# Minibinder substitutions against a phage tail collar protein

The target was a bacterial phage tail collar domain-containing protein.

Target sequence: MSISDPTIAEISMFAGNFAPRSWANCDGQLLPINSYQALFSLIGTIYGGDGRTTFALPDMRGRVGLHTGTGPGLSTRPQGQKSGSETNTIALSQMPSHGHAINAKDEGTSDDPSGAFIAGDGTNAFGTSSNVVMSGAAVANNGGGQPINNMQPYMVIRYIIALQGVFPSRN

Starting binder sequence: SDDDPPYHAVFTEEGLRLAIRIAKAIKSRRKRRKRIRNLIYGAKYQRKFFKKNGFKEYERLNKERIKVFKKLLKES

Computed backbone of the complex, before any changes:
Amino acid sequence: MSISDPTIAEISMFAGNFAPRSWANCDGQLLPINSYQALFSLIGTIYGGDGRTTFALPDMRGRVGLHTGTGPGLSTRPQGQKSGSETNTIALSQMPSHGHAINAKDEGTSDDPSGAFIAGDGTNAFGTSSNVVMSGAAVANNGGGQPINNMQPYMVIRYIIALQGVFPSRN
Amino acid sequence: SDDDPPYHAVFTEEGLRLAIRIAKAIKSRRKRRKRIRNLIYGAKYQRKFFKKNGFKEYERLNKERIKVFKKLLKES
């Protein structure tokens, strides 16, 4: 550790329960430019801050990393973008096509609808085509609209960023 | 002390002195000189960045740091 030469702005996963000296947790915290000038010259305000006295580190808490840019056939993902949700709620338009059968009996036995089925009564009560819609209340609603989990199986590991070290070269 | 202040790549007096001390402690002449060249590169990069972004004091500090590190390279 003390002989290691990290690259400034390098992000690493660390299995310990603390950020080592010269590293910080990726918790989205604001840092003063006056104290972290080299890091600021590399990441600017990509992750936040006012760019005059402060800038921010990435906030990886509860987030997965994603490479920046535009892959073929994919949306553009600018560096520092935060997106996604831990849950989803299915909208009506997202439900699979489905229906509910109405069971009936060909011969009636009761005039009490409670606990009974629609039944034939020996008259021409049923048609072979449709031209009106019954009250929507005739069929009870189902489904609670509860959010569903959107988080994949995960392991939480600490993300740290190097505040000091070797200055990264550009070609 | 165990709670050293954050090392910045040469923009506090403490950071500058630490960077020089680390470079001087490298036993291999080749590796030591490579580290010093990286310090020069970083200071030049930062000078340009701060000039472009209107940070006059940080630009000036990097101008001075370049001189310090070039002298260190000649002495190494």
């Amino acid at each position: 550790m003390s002989i290691s030469d990290p690259t400034i702005a390098e992000i690493s996963m660390f299995a310990g329960n603390f950020a080592p000296r010269s590293w910080a947790n990726c918790d989205g915290q604001l840092l003063p430019i006056n104290s972290y000038q080299a890091l600021f010259s590399l990441i600017g305000t990509i992750y936040g801050g006012d760019g005059r006295t402060t800038f921010a580190l990435p906030d990886m808490r509860g987030r997965v990393g994603l490479h920046t840019g535009t892959g073929p056939g994919l949306s553009t993902r600018p560096q520092g973008q935060k997106s996604g949700s831990e849950t989803n709620t299915i909208a009506l338009s997202q439900m699979p096509s489905h229906g509910h059968a109405i069971n009936a009996k060909d011969e009636g036995t009761s005039d009490d609808p409670s606990g009974a089925f629609i039944a034939g009564d020996g008259t021409n009560a049923f048609g072979t085509s449709s031209n009106v819609v019954m009250s929507g209340a005739a069929v009870a609603n189902n489904g609670g609209g509860q959010p569903i989990n959107n988080m994949q199986p995960y392991m939480v590991i600490r993300y740290i960023i190097a505040l000091q070290g070797v200055f990264p070269s550009r070609n | 002390s165990d709670d050293d202040p954050p090392y910045h790549a040469v923009f506090t007096e403490e950071g500058l002195r630490l960077a020089i001390r680390i470079a001087k402690a490298i036993k291999s002449r080749r590796k030591r000189r490579k580290r010093i060249r990286n310090l020069i590169y970083g200071a030049k990069y930062q000078r340009k960045f701060f000039k472009k972004n209107g940070f006059k004091e940080y630009e000036r500090l990097n101008k001075e740091r370049i001189k310090v590190f070039k002298k260190l390279l000649k002495e190494s």

All structures and outcomes described here were predicted by computation, and none was measured in an experiment.

## 1. H8E and A9S

Both substitutions lay in the binder's N-terminal loop. His8 had rested against target Ser35 and Tyr36 and hydrogen-bonded to the Ser35 backbone, while Ala9 had no lasting contact. Predicted affinity rose, and this variant became the working design.

Glu8 only grazed target Gln164, and Ser9 brushed target Ser35 and Gln37. These light contacts did not explain the gain, which could not be assigned to either substitution alone.

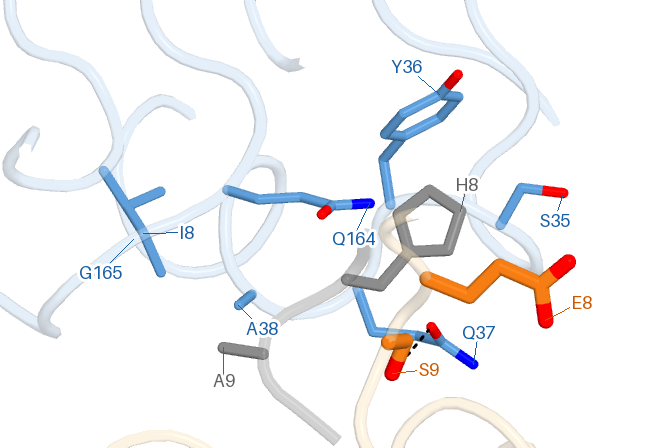
H8E and A9S, with old side chains in gray, new ones in orange and target residues, including Ser35, Gln37 and Gln164, in blue. Each close-up shows one of several predicted models, with close polar atoms joined by dashes; the discussion ignores those that don't recur across predictions.

## 2. Y41F and Y58D

Tyr41, in binder helix 2, had lain against target Phe167 and Ser169, and Tyr58, in helix 3, against target Asn34 and Gln37. The variant scored far below the working design and could not be placed reliably on the target. Phenylalanine kept the ring but lacked the hydroxyl, whereas aspartate replaced a broad packing surface with a small charged group. Either loss may have mattered.

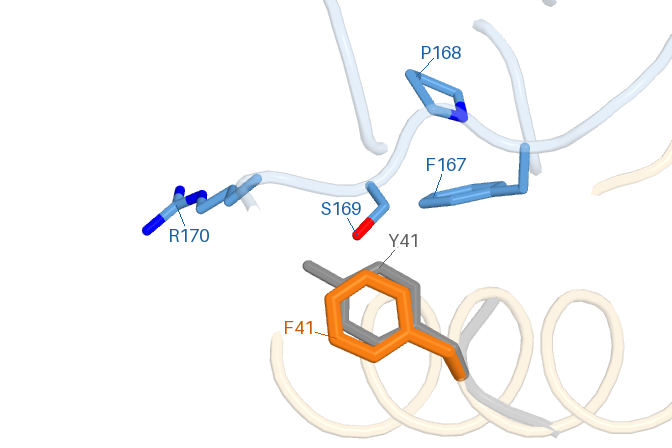
Y41F laid onto the earlier pose, near target Phe167 and Ser169.

## 3. P5H and A25S

Neither Pro5, in the binder's N-terminal loop, nor Ala25, in helix 1, had touched the target consistently. The pair was computed to be strongly unfavorable.

His5 reached target Ala24 and Leu163, while Ser25 made no lasting contact. Elsewhere, binder Tyr7 lost its backbone hydrogen bond to target Gln164, and binder Phe55 left target Ile33 and Arg52. The new loop contact may have come at the expense of more useful ones.

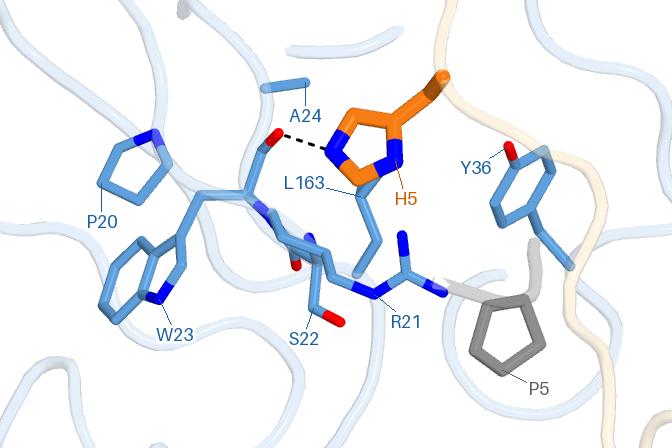
P5H near target Ala24 and Leu163, with the old binder laid onto the new pose.

## 4. F11M and N38P

Binder loop residue Phe11 had grazed target Gln37. Asn38, in helix 2, had packed against target Phe167 and hydrogen-bonded to its backbone. Predicted affinity fell sharply, and no trustworthy binding geometry emerged. Proline cannot make that side-chain hydrogen bond and tends to break helices, which made it the likelier cause.

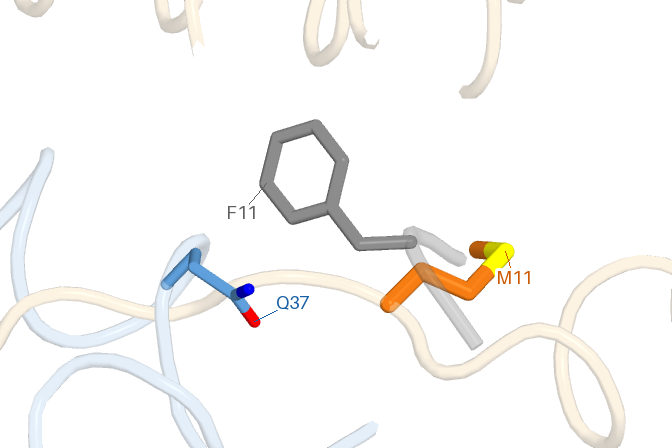
F11M laid onto the earlier pose, beside target Gln37.

## 5. D3S, F11M and Y41R

In the binder, loop residue Asp3 had no stable partner, Phe11 had brushed target Gln37, and Tyr41 had leaned on target Phe167 and Ser169. The variant was far inferior by the score.

Ser3 lightly touched target Ala19, Trp23 and Asn25, and Met11 packed against Gln37, but Arg41 held no lasting contact. Binder Tyr45 traded target Leu42 for Arg170, and binder Phe55 lost target Ile33. Removing the ring beside Phe167 plausibly loosened the interface.

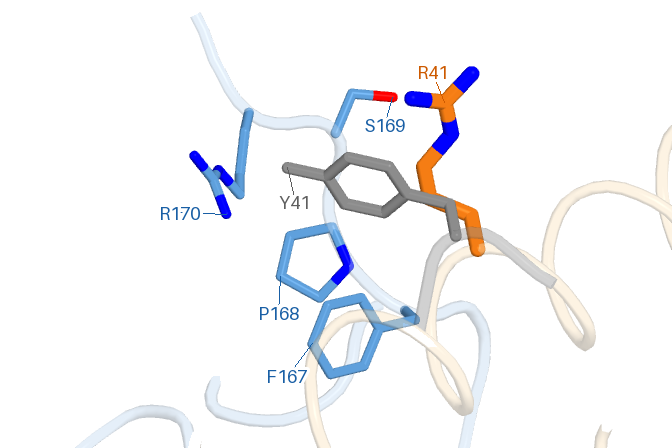
Y41R with target Phe167, Ser169 and Arg170.

## 6. Y7W and F55Y

Both positions were in binder loops. Tyr7 had contacted target Ser22 and Gln164, with a backbone hydrogen bond to the latter, and Phe55 had nestled against target Ile33, Phe40 and Arg52. The substitutions were predicted to be very harmful, and the binder's placement became uncertain. Both residues remained aromatic, so the added bulk at position 7 or the hydroxyl at position 55 may have fitted poorly.

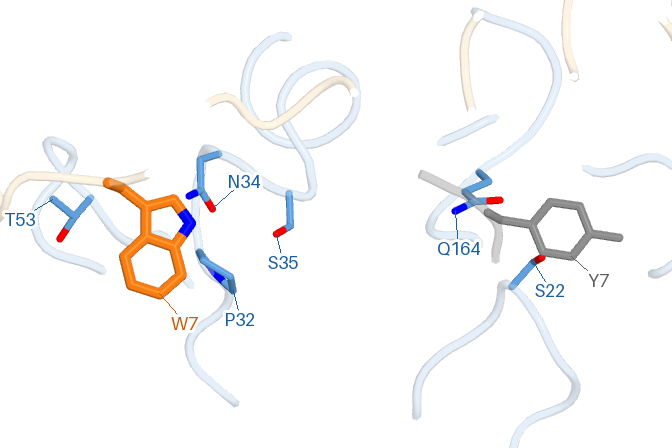
Y7W laid onto the earlier pose, near target Ser22 and Gln164.

## 7. Y7R, E8D and R35M

Binder Tyr7 had packed against target Ser22 and Gln164, and Glu8 had skimmed Gln164. Arg35, in binder helix 2, had lightly touched target Asp5 and Val166. The variant scored far below the working design, with no dependable model of the complex. Tyr7 had been the most engaged of the three, so losing its ring was a plausible cause.

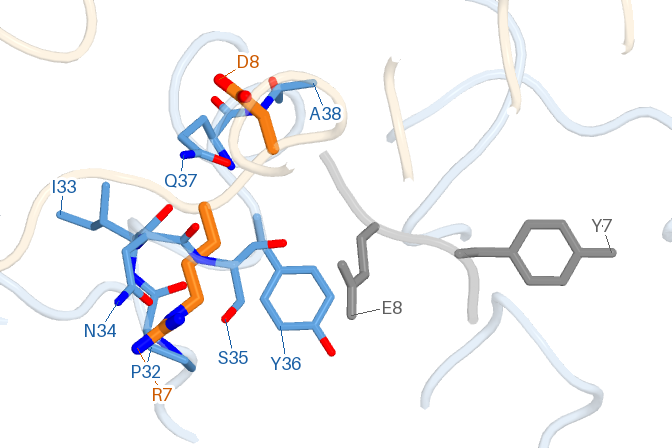
Y7R and E8D laid onto the earlier pose, near target Asn34, Ser35 and Tyr36.

## 8. F11H, R35D and Y41E

Binder Phe11 had grazed target Gln37, Arg35 had brushed target Asp5 and Val166, and Tyr41 had rested on target Phe167 and Ser169. Predicted affinity fell.

The binder shifted, and His11 packed against and hydrogen-bonded to Gln37, but neither new acidic residue kept a contact. Binder Tyr7 gained target Gly165 but lost its bond to Gln164, Asn38 stopped packing against target Phe167, and Tyr45 exchanged target Leu42 for Arg170. The losses along helix 2 probably outweighed the gains.

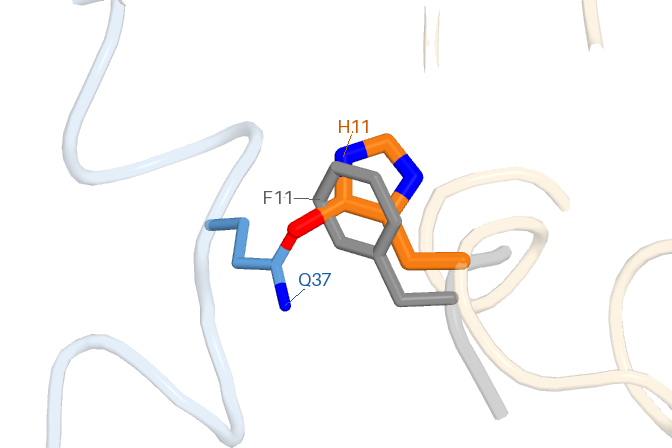
F11H beside target Gln37.

## 9. S9A, Q46H and F55Q

Binder Ser9 had skimmed target Ser35 and Gln37. Gln46, in helix 2, had contacted target Ala38 and Phe167, and Phe55 had lain against target Ile33, Phe40 and Arg52. The combination was computed to be highly unfavorable and gave no reliable pose. Glutamine at position 55 was probably a poor match for a largely nonpolar patch, although the other substitutions could have contributed.

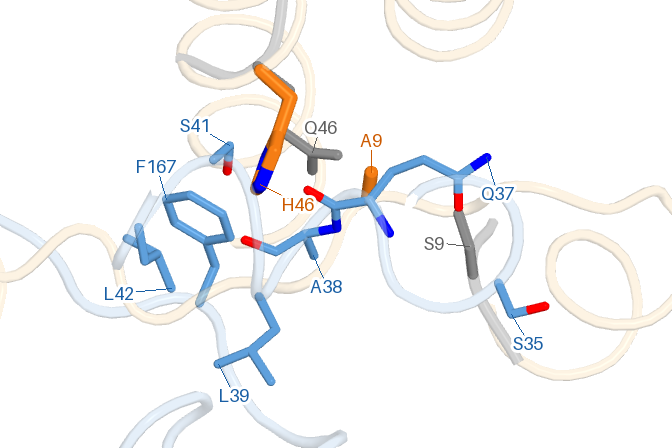
Q46H and S9A laid onto the earlier pose, near target Ser35, Ala38 and Phe167.

## 10. N38I and Y45V

In binder helix 2, Asn38 had hydrogen-bonded to the backbone of target Phe167, and Tyr45 had spanned target Ser41, Leu42 and Phe167. The variant was far inferior by the score, and its position on the target was unresolved. Isoleucine could not supply the hydrogen bond, and valine was probably too short to bridge the same residues. Both are also branched close to the backbone, which can strain a helix.

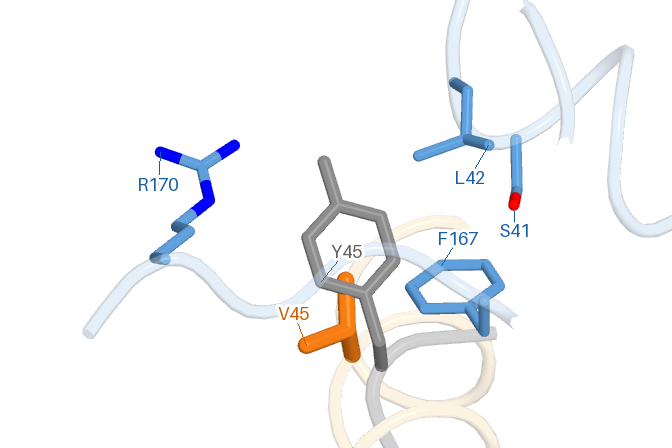
Y45V with target Ser41, Leu42, Phe167 and Arg170.

## 11. D4F, Y41S and Y45F

Binder loop residue Asp4 had no persistent contact. Tyr41 had touched target Phe167 and Ser169, and Tyr45 had touched target Ser41, Leu42 and Phe167. Predicted affinity fell steeply, leaving no credible bound arrangement. Shrinking position 41 to serine removed the most packing surface and seemed the likeliest cause, but the effect of losing the Tyr45 hydroxyl was not isolated.

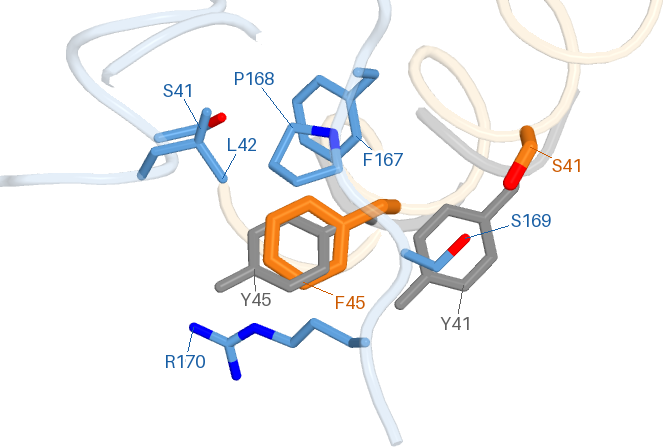
Y45F and Y41S with target Ser41, Leu42, Phe167 and Ser169.

## 12. G42F and Y45S

Gly42, in binder helix 2, had just reached target Phe167, while Tyr45 had covered that residue along with target Ser41 and Leu42. The pair was predicted to be severely harmful, and the complex could not be modelled with confidence. Phenylalanine may have crowded the space that glycine left for Phe167, while serine gave up the large ring one turn away.

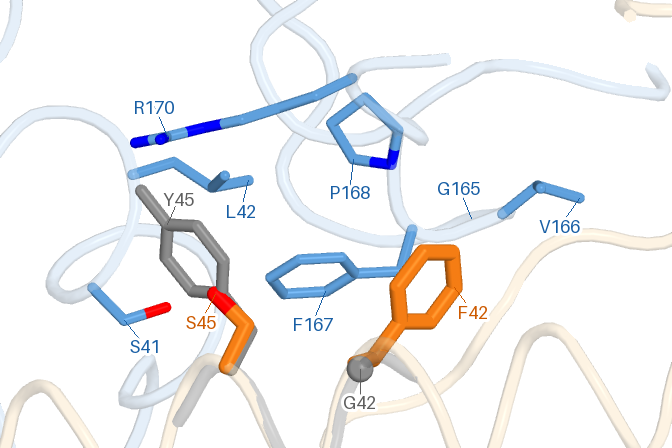
Y45S and G42F laid onto the earlier pose, near target Ser41, Leu42 and Phe167.

## 13. Y41K and Y58K

Binder Tyr41 had packed against target Phe167 and Ser169, and Tyr58 against target Asn34 and Gln37. The variant scored far below the working design and had no well-defined pose. Flexible, charged lysines probably could not replace the flat tyrosine surfaces. As in variant 2, the two positions changed together, so their contributions could not be separated.

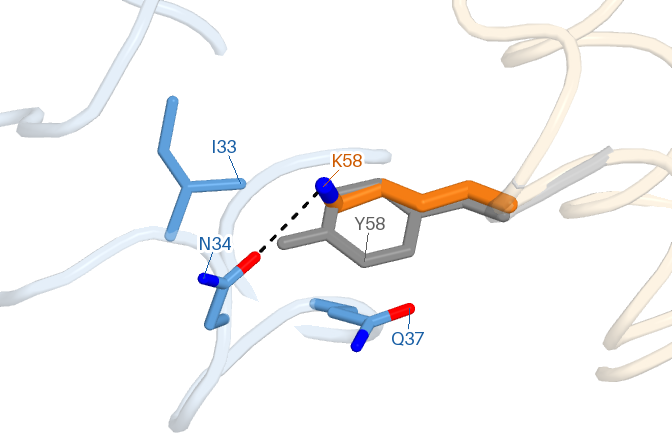
Y58K with target Ile33, Asn34 and Gln37.

## 14. S9A, Y41R and Q46M

Binder Ser9 had brushed target Ser35 and Gln37, Tyr41 had lain on target Phe167 and Ser169, and Gln46 had met target Ala38 and Phe167. The set was computed to be strongly unfavorable.

Met46 kept both partners and Ala9 still grazed Ser35, but Arg41 managed only a light touch on Ser169. Binder Tyr45 gained target Arg170, while Phe55 lost target Ile33 and Arg52. As in variant 5, weaker aromatic packing at positions 41 and 55 was a likely cost.

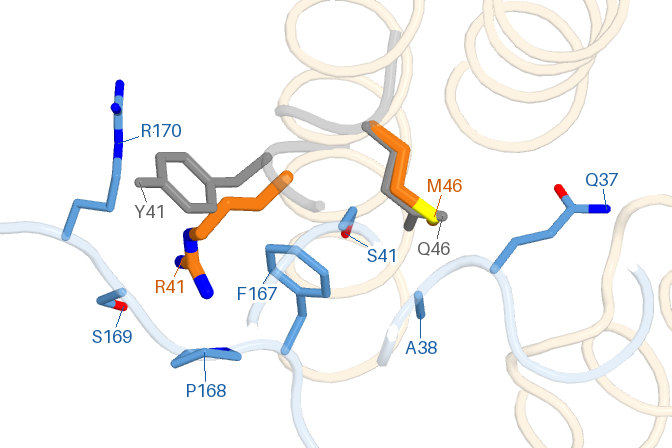
Q46M and Y41R with target Ala38, Phe167 and Ser169.

## 15. D3S, F11L and Y45W

Binder Asp3 had no lasting contact, Phe11 had grazed target Gln37, and Tyr45 had spanned target Ser41, Leu42 and Phe167. Predicted affinity rose, and all three substitutions entered the working design.

Trp45 kept the tyrosine's partners, added target Arg170 and hydrogen-bonded to the backbone of target Ser41. Leu11 packed against Gln37 and made a backbone hydrogen bond to it. Ser3 only brushed target Arg21, and binder Gln46 lost target Phe167. The larger indole, with its NH donor, probably suited this site, and leucine may have let the loop sit closer, though neither was tested alone.

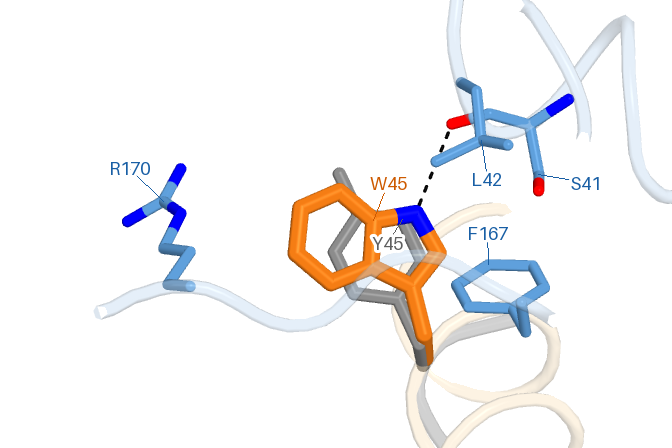
Y45W with target Ser41, Leu42, Phe167 and Arg170.

## 16. E8N, Q46H and Y58N

In the updated working design, Glu8 had hydrogen-bonded to target Gln164, Gln46 had rested on target Ala38, and Tyr58 on target Gln37. The variant was far inferior by the score and could not be positioned reliably. The shorter asparagines may have fallen short of their partners. Q46H had also appeared in variant 9, but again with other substitutions, so its own effect remained unknown.

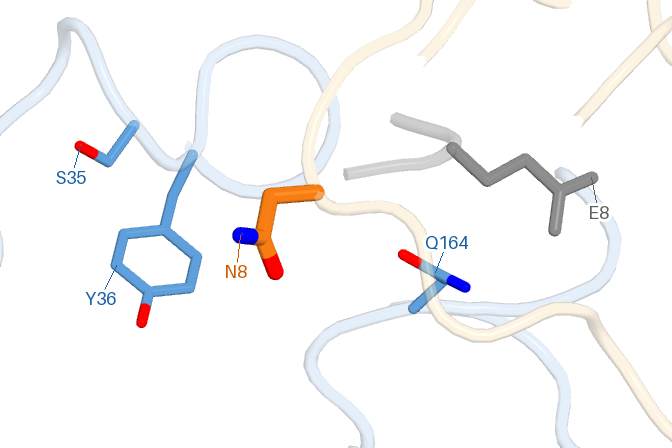
E8N laid onto the earlier pose, near target Ser35, Tyr36 and Gln164.

## The resulting design

Variant 15 was the best overall and scored far above the starting binder, with a confidently predicted interface. It carried H8E and A9S from variant 1, together with D3S, F11L and Y45W.

Final sequence: SDSDPPYESVLTEEGLRLAIRIAKAIKSRRKRRKRIRNLIYGAKWQRKFFKKNGFKEYERLNKERIKVFKKLLKES

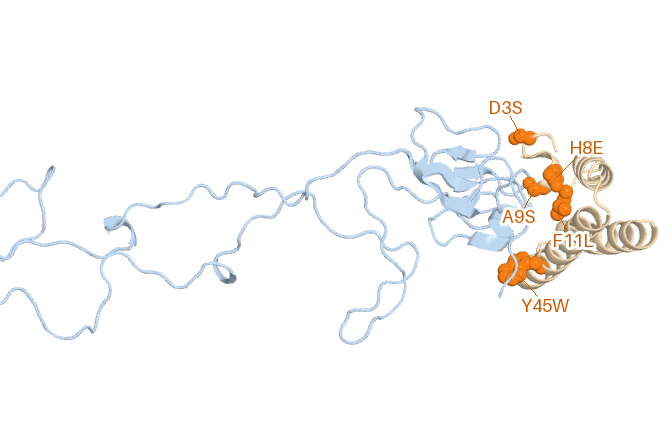
The whole final complex, with the target in pale blue, the binder in pale orange and side chains that differ from the start as orange spheres.

## What the predictions favored

The predictions favored an aromatic face on binder helix 2, bridging the target's helical residues from Gln37 to Leu42 and its loop around Phe167. Position 45 did best as tryptophan, which reached both regions and donated a hydrogen bond. Binder Tyr41 packed against target Phe167 and Ser169 and, in the final model, hydrogen-bonded to the Arg170 backbone. Every variant that replaced it scored lower, although each carried other changes. Binder Asn38 supplied a small amide for the Phe167 backbone, and Gln46 covered target Ala38.

Binder Phe49 and Phe50, which were never varied, joined Phe55 around target Phe40. Target Gln37 was met by the rings of binder Phe50 and Tyr58 and by aliphatic Leu11, while binder Glu8 offered a polar partner for target Gln164.

The predictions argued against small or charged replacements for the interface rings, proline or branching near the backbone in helix 2, and bulk at binder Gly42. Even variants with conservative aromatic swaps often scored poorly. Because substitutions always came in groups, these preferences for individual positions remained inferences.